# Nanobody variants against a hemerythrin-like protein

The target is a hemerythrin-like domain-containing protein from Rhodospirillales.

Target sequence: MEFGDQFKASWKDSFIVGDSEIDAQHRAFFDEIMAVAQALDRGEGREAVIAFYRVFYGALRVHFRDEEAMLARVAFPDIEEHHAEHQALLASVAAVEGMLLTGEGVDQWRFVVKRLFVALVEHIAGTDMRYKAHLRDFRRKLSPCPERLRRIP

Starting nanobody, numbered sequentially along the chain: EVQLLESGGGLVQPGGSLRLSCAASGRTSSIRAMGWFRQAPGKGREFVATISLNIDVTYYGDSVKGRFTISRDNSKNTAYLQMNSLRAEDTAVYYCAAARVLTIFPEEESFYAYWGQGTQVTVSS

Backbone model:
């Protein structure tokens, strides 16, 4: 069984939060994790993992910025707690670069990739789900319903 | 503000079992993970186990893997540590800890914002 096999079909529809751009960004991270895991299975080395890390970290910063902008637009009441988790997670991920630069083998690189995957799943399937109901309710309130339009004061 | 209260410690013979509990109170909705650390006399604090409270992802220290199981009861804001096949080397004060955020290194003690006062586990014949 290859290391990358554990990431195949790892995206689940239950991870959908209900904003098409955010959901696309979430899905893309799963694709990137699978791609680097498969690169390691092919025997690609540290350079492939460093390249993956730099793209992944950069994309994560952009994603958190975009997600927080969306949460502000829908007036999510717990946005400050969400921001704090984003900052803590970014700091944790930033520490990984030094481990990759000084690490000496495929076992360490696989360890890092697995830890990034688990943290990604915990954030999306756990923390991001906290805003899912709020986003759904926000969209329902903005929907022009025939009954609502008929009740003009 | 979160308070953590450990219970279930005690004296047990080698090969025996104990179950530790950690009850959280206060602003428990802010907790993202709960875990256990231990400190034997004259040693630093050692990571034992942690569980994420959103999706039940678990991590174990190498010295307890296969013998200890962490679990939780969300309705009671309580984490449990089932300790089986106990050895003299498991003798320590066990501390419950809780985190407000996620990390890729949940074994690091700096990740945890809240700590209990500890419960003594002694494995002795």
């Amino acid at each position: 069984m290859e290391f990358g096999d554990q990431f195949k079909a790892s995206w689940k529809d239950s991870f959908i939060v209900g904003d098409s751009e955010i959901d696309a960004q979430h899905r893309a991270f799963f694709d990137e994790i699978m791609a680097v895991a498969q690169a390691l299975d092919r025997g690609e080395g540290r350079e492939a993992v460093i390249a993956f890390y730099r793209v992944f970290y950069g994309a994560l910063r952009v994603h958190f910025r975009d997600e927080e902008a969306m949460l502000a637009r829908v007036a999510f009441p717990d946005i400050e707690e969400h921001h704090a988790e984003h900052q803590a997670l970014l700091a944790s991920v930033a520490a990984v670069e030094g481990m990759l630069l000084t690490g000496e083998g495929v076992d360490q690189w696989r360890f890092v990739v697995k830890r990034l995957f688990v943290a990604l799943v915990e954030h999306i399937a756990g923390t991001d789900m906290r805003y899912k109901a709020h986003l759904r309710d926000f969209r329902r309130k903005l929907s022009p319903c025939p009954e609502r339009l008929r009740r003009i004061p | 503000e979160v308070q953590l209260l450990e219970s279930g410690g005690g004296l047990v013979q080698p090969g025996g079992s104990l179950r530790l509990s950690c009850a959280a109170s206060g602003r428990t909705s802010s907790i993202r993970a709960m875990g256990w650390f231990r400190q034997a006399p004259g040693k630093g604090r050692e990571f034992v186990a942690t569980i994420s409270l959103n999706i039940d992802v678990t991590y174990y220290g190498d010295s307890v893997k296969g013998r200890f199981t962490i679990s939780r009861d969300n309705s009671k804001n309580t984490a449990y540590l089932q300790m089986n096949s106990l050895r003299a080397e498991d003798t320590a004060v066990y501390y419950c800890a809780a985190a407000r955020v996620l990390t890729i290194f949940p074994e690091e003690e700096s990740f945890y914002a809240y700590w209990g006062q500890g419960t003594q586990v002694t494995v002795s014949s």

All structures and binding outcomes here are computed predictions rather than measurements.

## Serine 52 to proline

Swapping the binder's serine 52, in CDR2, to proline comes out behind the starting design in the prediction. Ser52 hydrogen-bonds to the target's Glu122, whereas proline has no donor and only rests against it. The backbone of the binder's Leu53 picks up a bond to Glu122, but this apparently does not replace the hydroxyl.

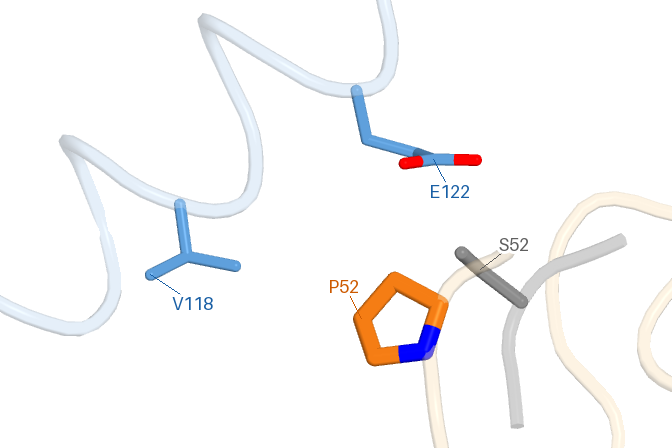
Serine 52 (gray) to proline (orange), with the target's Val118 and Glu122 in blue. Only one of the repeated predictions is pictured each time, with dashes for its possible hydrogen bonds; the text counts only contacts that most of the models share.

## Arginine 32 to glutamate

Changing arginine 32 to glutamate in the binder's CDR1 is predicted to diminish binding sharply. Arg32 forms a salt bridge with the target's Glu85, despite lying close to the target's positive Arg130. The variant cannot be placed reliably, plausibly because attraction to Glu85 becomes repulsion.

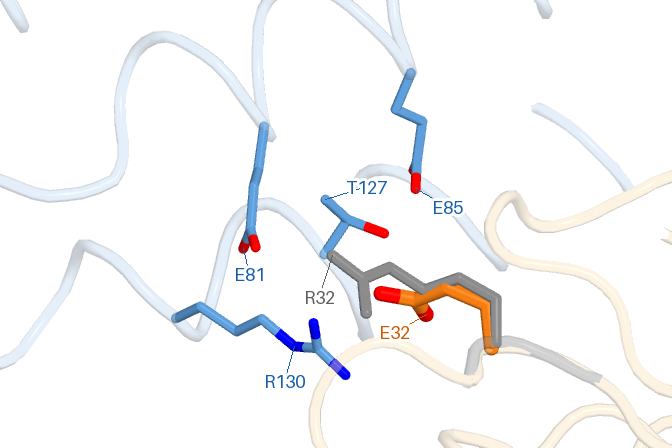
Arginine 32 to glutamate, laid onto the earlier pose, with the target's Glu81, Glu85, Thr127 and Arg130.

## Isoleucine 104 to lysine

With isoleucine 104 changed to lysine in CDR3, the binder scores far below the start. Ile104 nestles among the target's Ser92, Val93, Val96, Arg115, Leu116 and Ala119, and its backbone hydrogen-bonds to Ser92 and Arg115. The prediction finds no dependable arrangement with lysine, whose charge is probably costly to bury in this largely nonpolar patch.

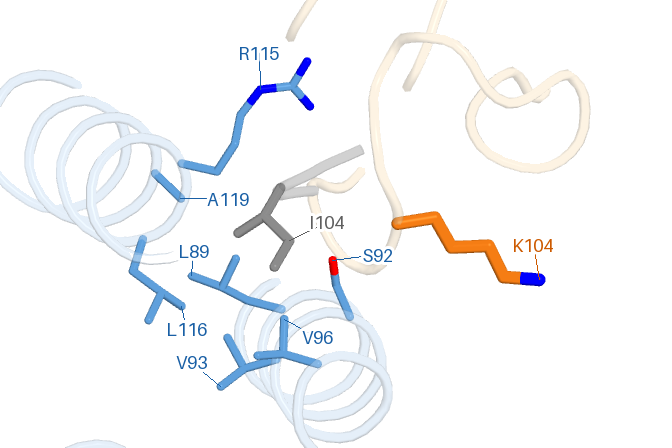
Isoleucine 104 to lysine, laid onto the earlier pose, with target residues including Val93, Val96 and Leu116.

## Tyrosine 59 to glutamine

The swap of tyrosine 59 to glutamine, in the binder's CDR2, is predicted to diminish binding. Tyr59 lies against the target's Arg115, and glutamine hydrogen-bonds to that arginine instead. The binder's Val101 also loses touch with the target's Glu85, so the new bond comes with less packing elsewhere.

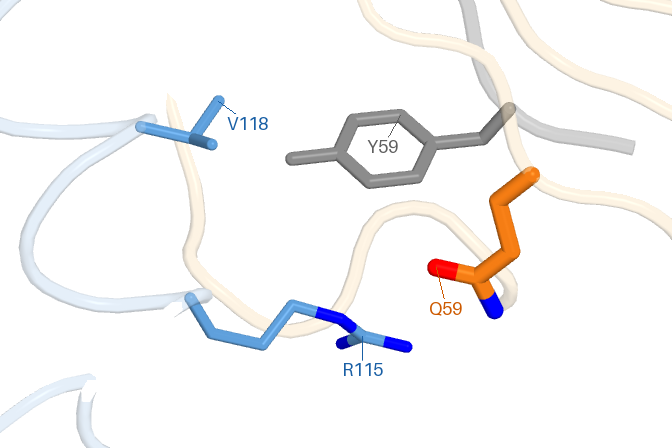
Tyrosine 59 to glutamine, with the target's Arg115 and Val118.

## Tyrosine 59 to aspartate

Changing the binder's tyrosine 59 to aspartate scores below the start. Asp59 replaces the ring's contact with salt bridges to the target's Lys114 and Arg115. However, contacts shift elsewhere, and the binder's Arg32 loses its bridge to the target's Glu85. That loss may outweigh the new charge pairs.

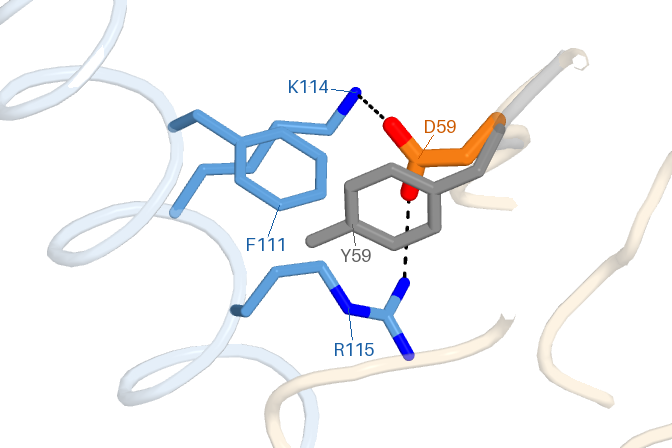
Tyrosine 59 to aspartate, the old binder laid onto the new pose, with the target's Phe111, Lys114 and Arg115.

## Serine 52 to aspartate

The variant changing the binder's serine 52 to aspartate comes out far behind in the prediction, and its placement is uncertain. A carboxylate replaces the hydroxyl that bonds to the target's Glu122. Like proline, it probably cannot supply that bond, and it also brings two negative charges together.

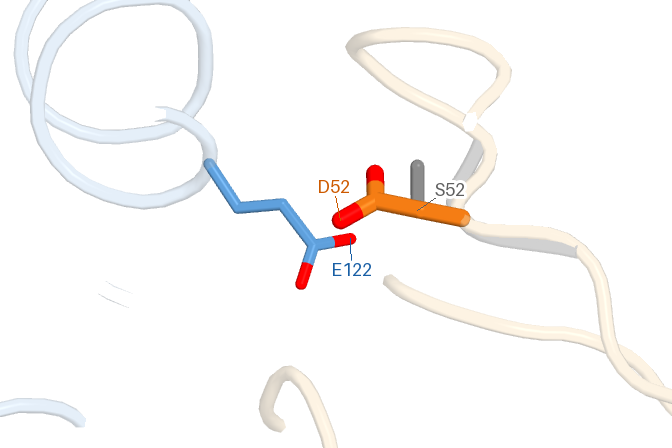
Serine 52 to aspartate, laid onto the earlier pose, with the target's Glu122.

## Leucine 102 to phenylalanine

Swapping leucine 102 to phenylalanine in the binder's CDR3 leaves predicted binding about unchanged. Leu102 touches the target's Glu85, Glu122 and His123, while the ring keeps only Glu122. The binder's Phe111 gains contact with the target's Ser92, which may compensate. The starting design remains the best design so far.

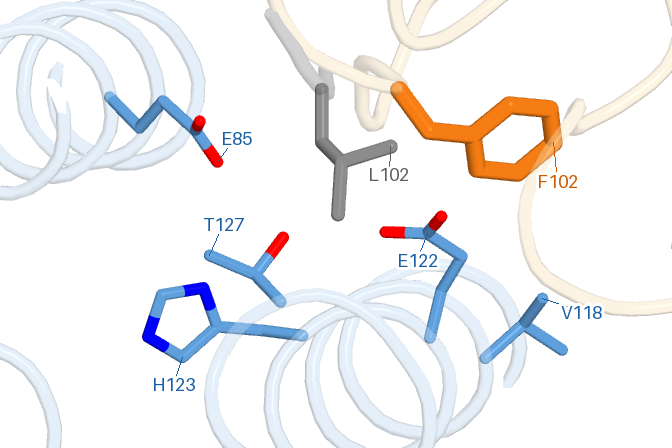
Leucine 102 to phenylalanine, with target residues including Glu85, Glu122 and His123.

## Phenylalanine 105 to methionine

Predicted binding diminishes greatly when the binder's phenylalanine 105, in CDR3, changes to methionine. Phe105 covers the target's Val96 and Met99, whereas Met105 only grazes Met99 and Arg115. Both side chains are hydrophobic, so the broad, rigid ring is probably what suits this surface.

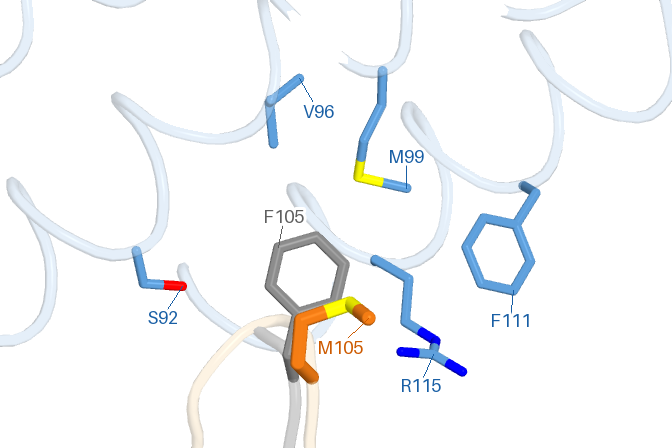
Phenylalanine 105 to methionine, with target residues including Val96, Met99 and Arg115.

## Tyrosine 59 to asparagine

Changing the binder's tyrosine 59 to asparagine scores about level with the start and is not kept. Asn59 only brushes the target's Arg115, and the other contacts hold. The ring therefore seems dispensable here, and the glutamine and aspartate variants may suffer more from what they disturb elsewhere.

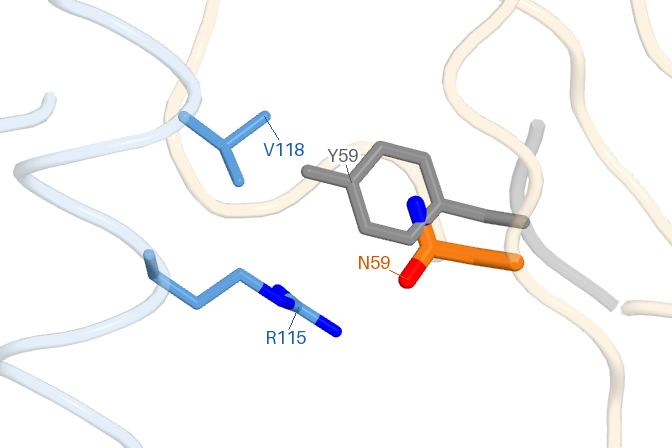
Tyrosine 59 to asparagine, with the target's Arg115 and Val118.

## Glutamate 107 to lysine

Swapping glutamate 107 to lysine in the binder's CDR3 comes out far behind in the prediction. Glu107 forms a salt bridge with the target's Arg115, while Lys107 finds no lasting partner. The binder's Tyr59 also lets go of Arg115, and its Leu102 leaves the target's Glu85 and His123. The charge pair likely steadies more than its own position.

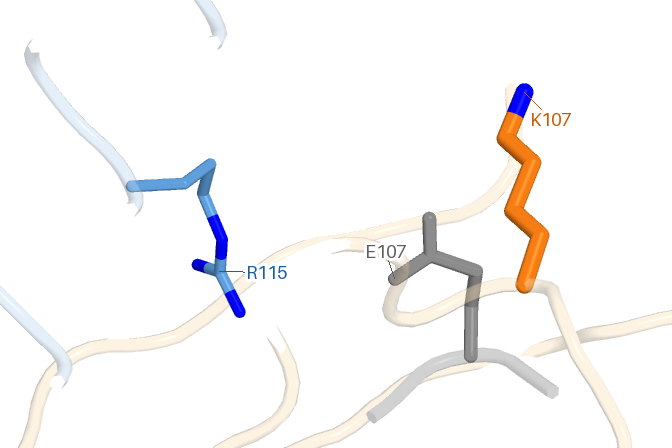
Glutamate 107 to lysine, with the target's Arg115.

## Tyrosine 59 to arginine

The binder's tyrosine 59 to arginine swap is predicted to diminish binding. A neutral ring beside the target's Arg115 becomes a second positive charge, and the binder's Ile104 loses contact with the target's Leu116. Repulsion and the looser fit may both contribute.

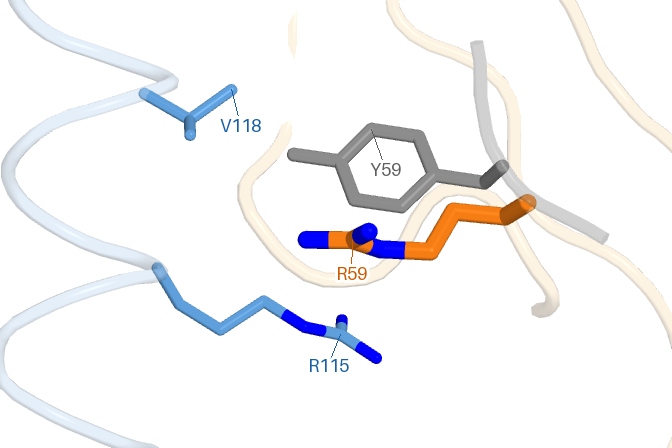
Tyrosine 59 to arginine, with the target's Arg115 and Val118.

## Phenylalanine 111 to leucine

Changing phenylalanine 111 to leucine in the binder's CDR3 scores above the start, and the variant becomes the best design so far. Neither side chain touches the target consistently. The binder's Thr103 gains contact with the target's Ser92, while its Leu102 loses Glu85 and His123 as packing partners. The loop may settle differently, but the contacts do not explain the gain.

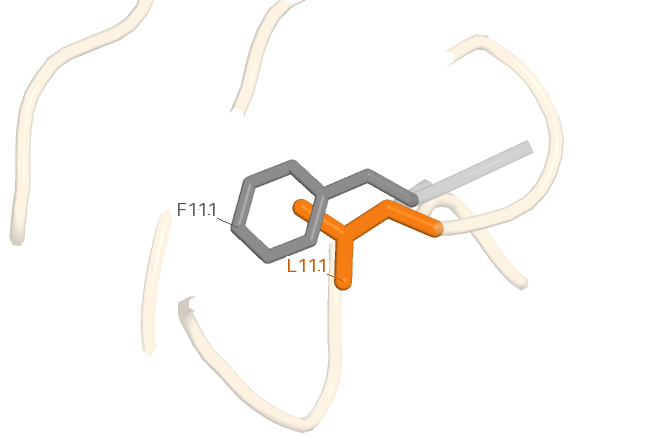
Phenylalanine 111 to leucine, with no target residue close enough to draw.

## Asparagine 54 to tyrosine

On the Leu111 design, swapping asparagine 54 to tyrosine in CDR2 is predicted to boost binding, and it is carried forward. Asn54 hydrogen-bonds to the target's Glu122 and touches Gly126. Tyr54 gives up that bond but spreads across Gly126, Thr127 and Arg130, hydrogen-bonding to Arg130. Glycine's lack of a side chain probably leaves room for the flat ring. The binder's Arg32 also gains a salt bridge with Glu122.

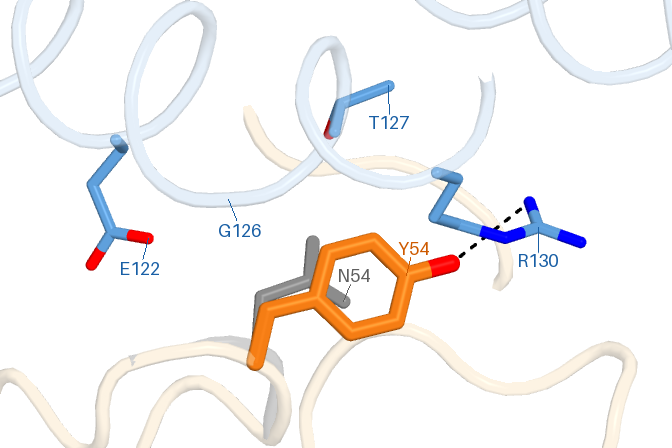
Asparagine 54 to tyrosine, with the target's Glu122, Gly126, Thr127 and Arg130.

## Leucine 102 to isoleucine

Added to those two swaps, the binder's leucine 102 to isoleucine comes out ahead in the prediction and is kept. Both residues touch the target's Glu122 and bond to Glu85 through their backbone, but Ile102 also presses against Glu85 and Leu89. Branching nearer the backbone seems to fit this spot better, even though the binder's Arg32 loses its bridge to Glu122.

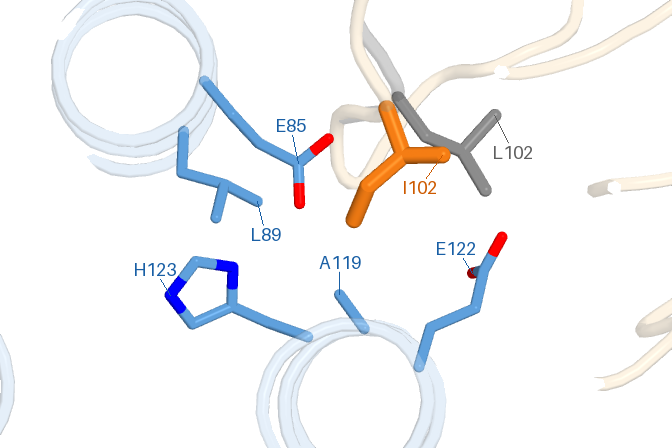
Leucine 102 to isoleucine, with target residues including Glu85, Leu89 and Glu122.

## Tyrosine 54 to arginine

Changing the binder's tyrosine 54 to arginine scores far below the best design so far. Arg54 still reaches the target's Gly126 and Arg130, but loses the contact with Thr127 and the hydrogen bond to Arg130. A favorable polar contact probably turns into repulsion between two arginines.

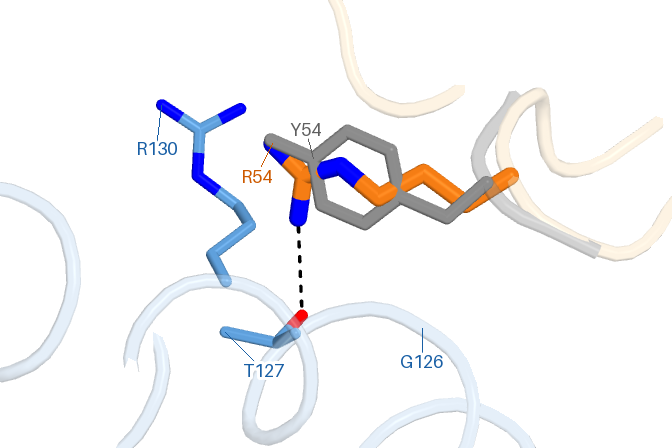
Tyrosine 54 to arginine, with the target's Gly126, Thr127 and Arg130.

## Phenylalanine 105 to tryptophan

The binder's phenylalanine 105 to tryptophan swap draws level with the best design so far in the prediction and is not adopted. Both rings touch the target's Ser92 and Met99, and tryptophan trades Val96 for the target's Phe111 and Arg115. Alongside the methionine result, this suggests that an aromatic face matters more than its exact size.

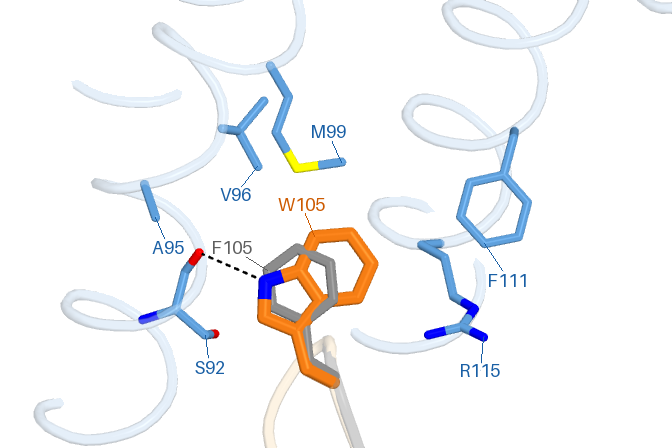
Phenylalanine 105 to tryptophan, with target residues including Val96, Met99, Phe111 and Arg115.

## Tyrosine 59 to aspartate, with Tyr54, Ile102 and Leu111

On this background, changing the binder's tyrosine 59 to aspartate is predicted to diminish binding severely. Tyr59 now hydrogen-bonds to the target's Glu122 as well as leaning on Arg115. Asp59 again bridges to Lys114 and Arg115, but the nanobody shifts, and its Tyr54 loses both the contact with the target's Thr127 and the bond to Arg130. The salt bridges seem to pull the binder away from a better fit.

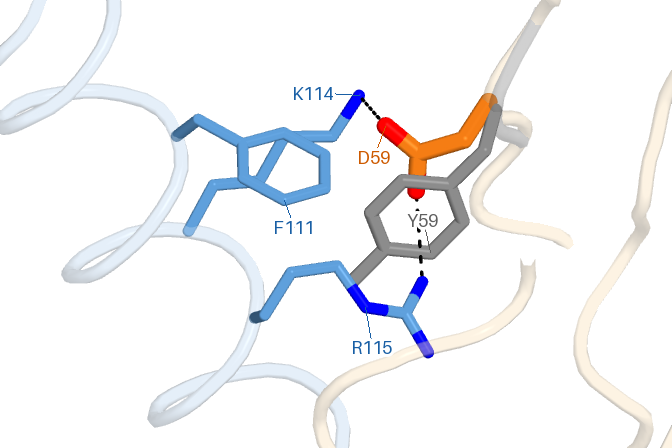
Tyrosine 59 to aspartate, the old binder laid onto the new pose, with the target's Phe111, Lys114 and Arg115.

## The final design

The best design overall combines phenylalanine 111 to leucine, asparagine 54 to tyrosine and leucine 102 to isoleucine. It comes out far ahead of the start in the prediction, with a confidently modelled interface on the target's helices.

Final sequence: EVQLLESGGGLVQPGGSLRLSCAASGRTSSIRAMGWFRQAPGKGREFVATISLYIDVTYYGDSVKGRFTISRDNSKNTAYLQMNSLRAEDTAVYYCAAARVITIFPEEESLYAYWGQGTQVTVSS

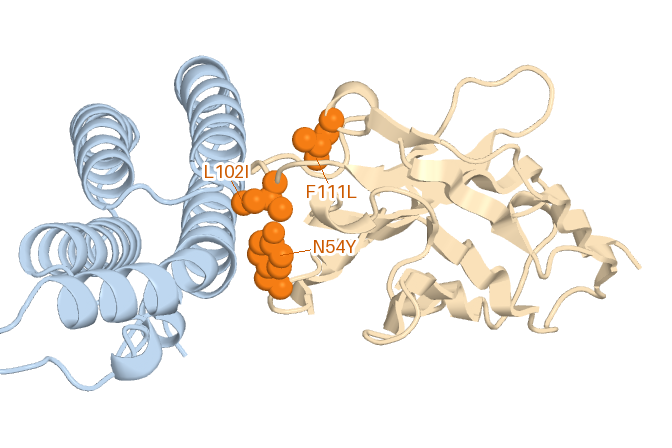
The final complex, with the target pale blue, the binder pale orange and the side chains that differ from the start as orange spheres.

## What this target wants from a binder

The predictions favor a hydrophobic CDR3 core. Binder position 104 suits isoleucine against the target's Val93, Leu116 and Ala119, and position 105 suits an aromatic ring over Met99. Isoleucine at 102 adds contact with the target's Leu89. Leucine is preferred to phenylalanine at binder position 111, for reasons that remain unclear.

Around that core, they favor matched polar partners: the binder's Arg32 for the target's Glu85, Glu107 for Arg115, Ser52 for Glu122, and Tyr54 lying over Gly126 to reach Arg130. Binder position 59 does best with tyrosine, though asparagine is tolerated in the starting design.

They disfavor lysine at binder position 104, methionine at 105 and proline at 52, along with like charges facing the target's Glu85, Glu122, Arg115 or Arg130. They also disfavor new hydrogen bonds or salt bridges from position 59 to the target's Arg115, which come with lost contacts elsewhere.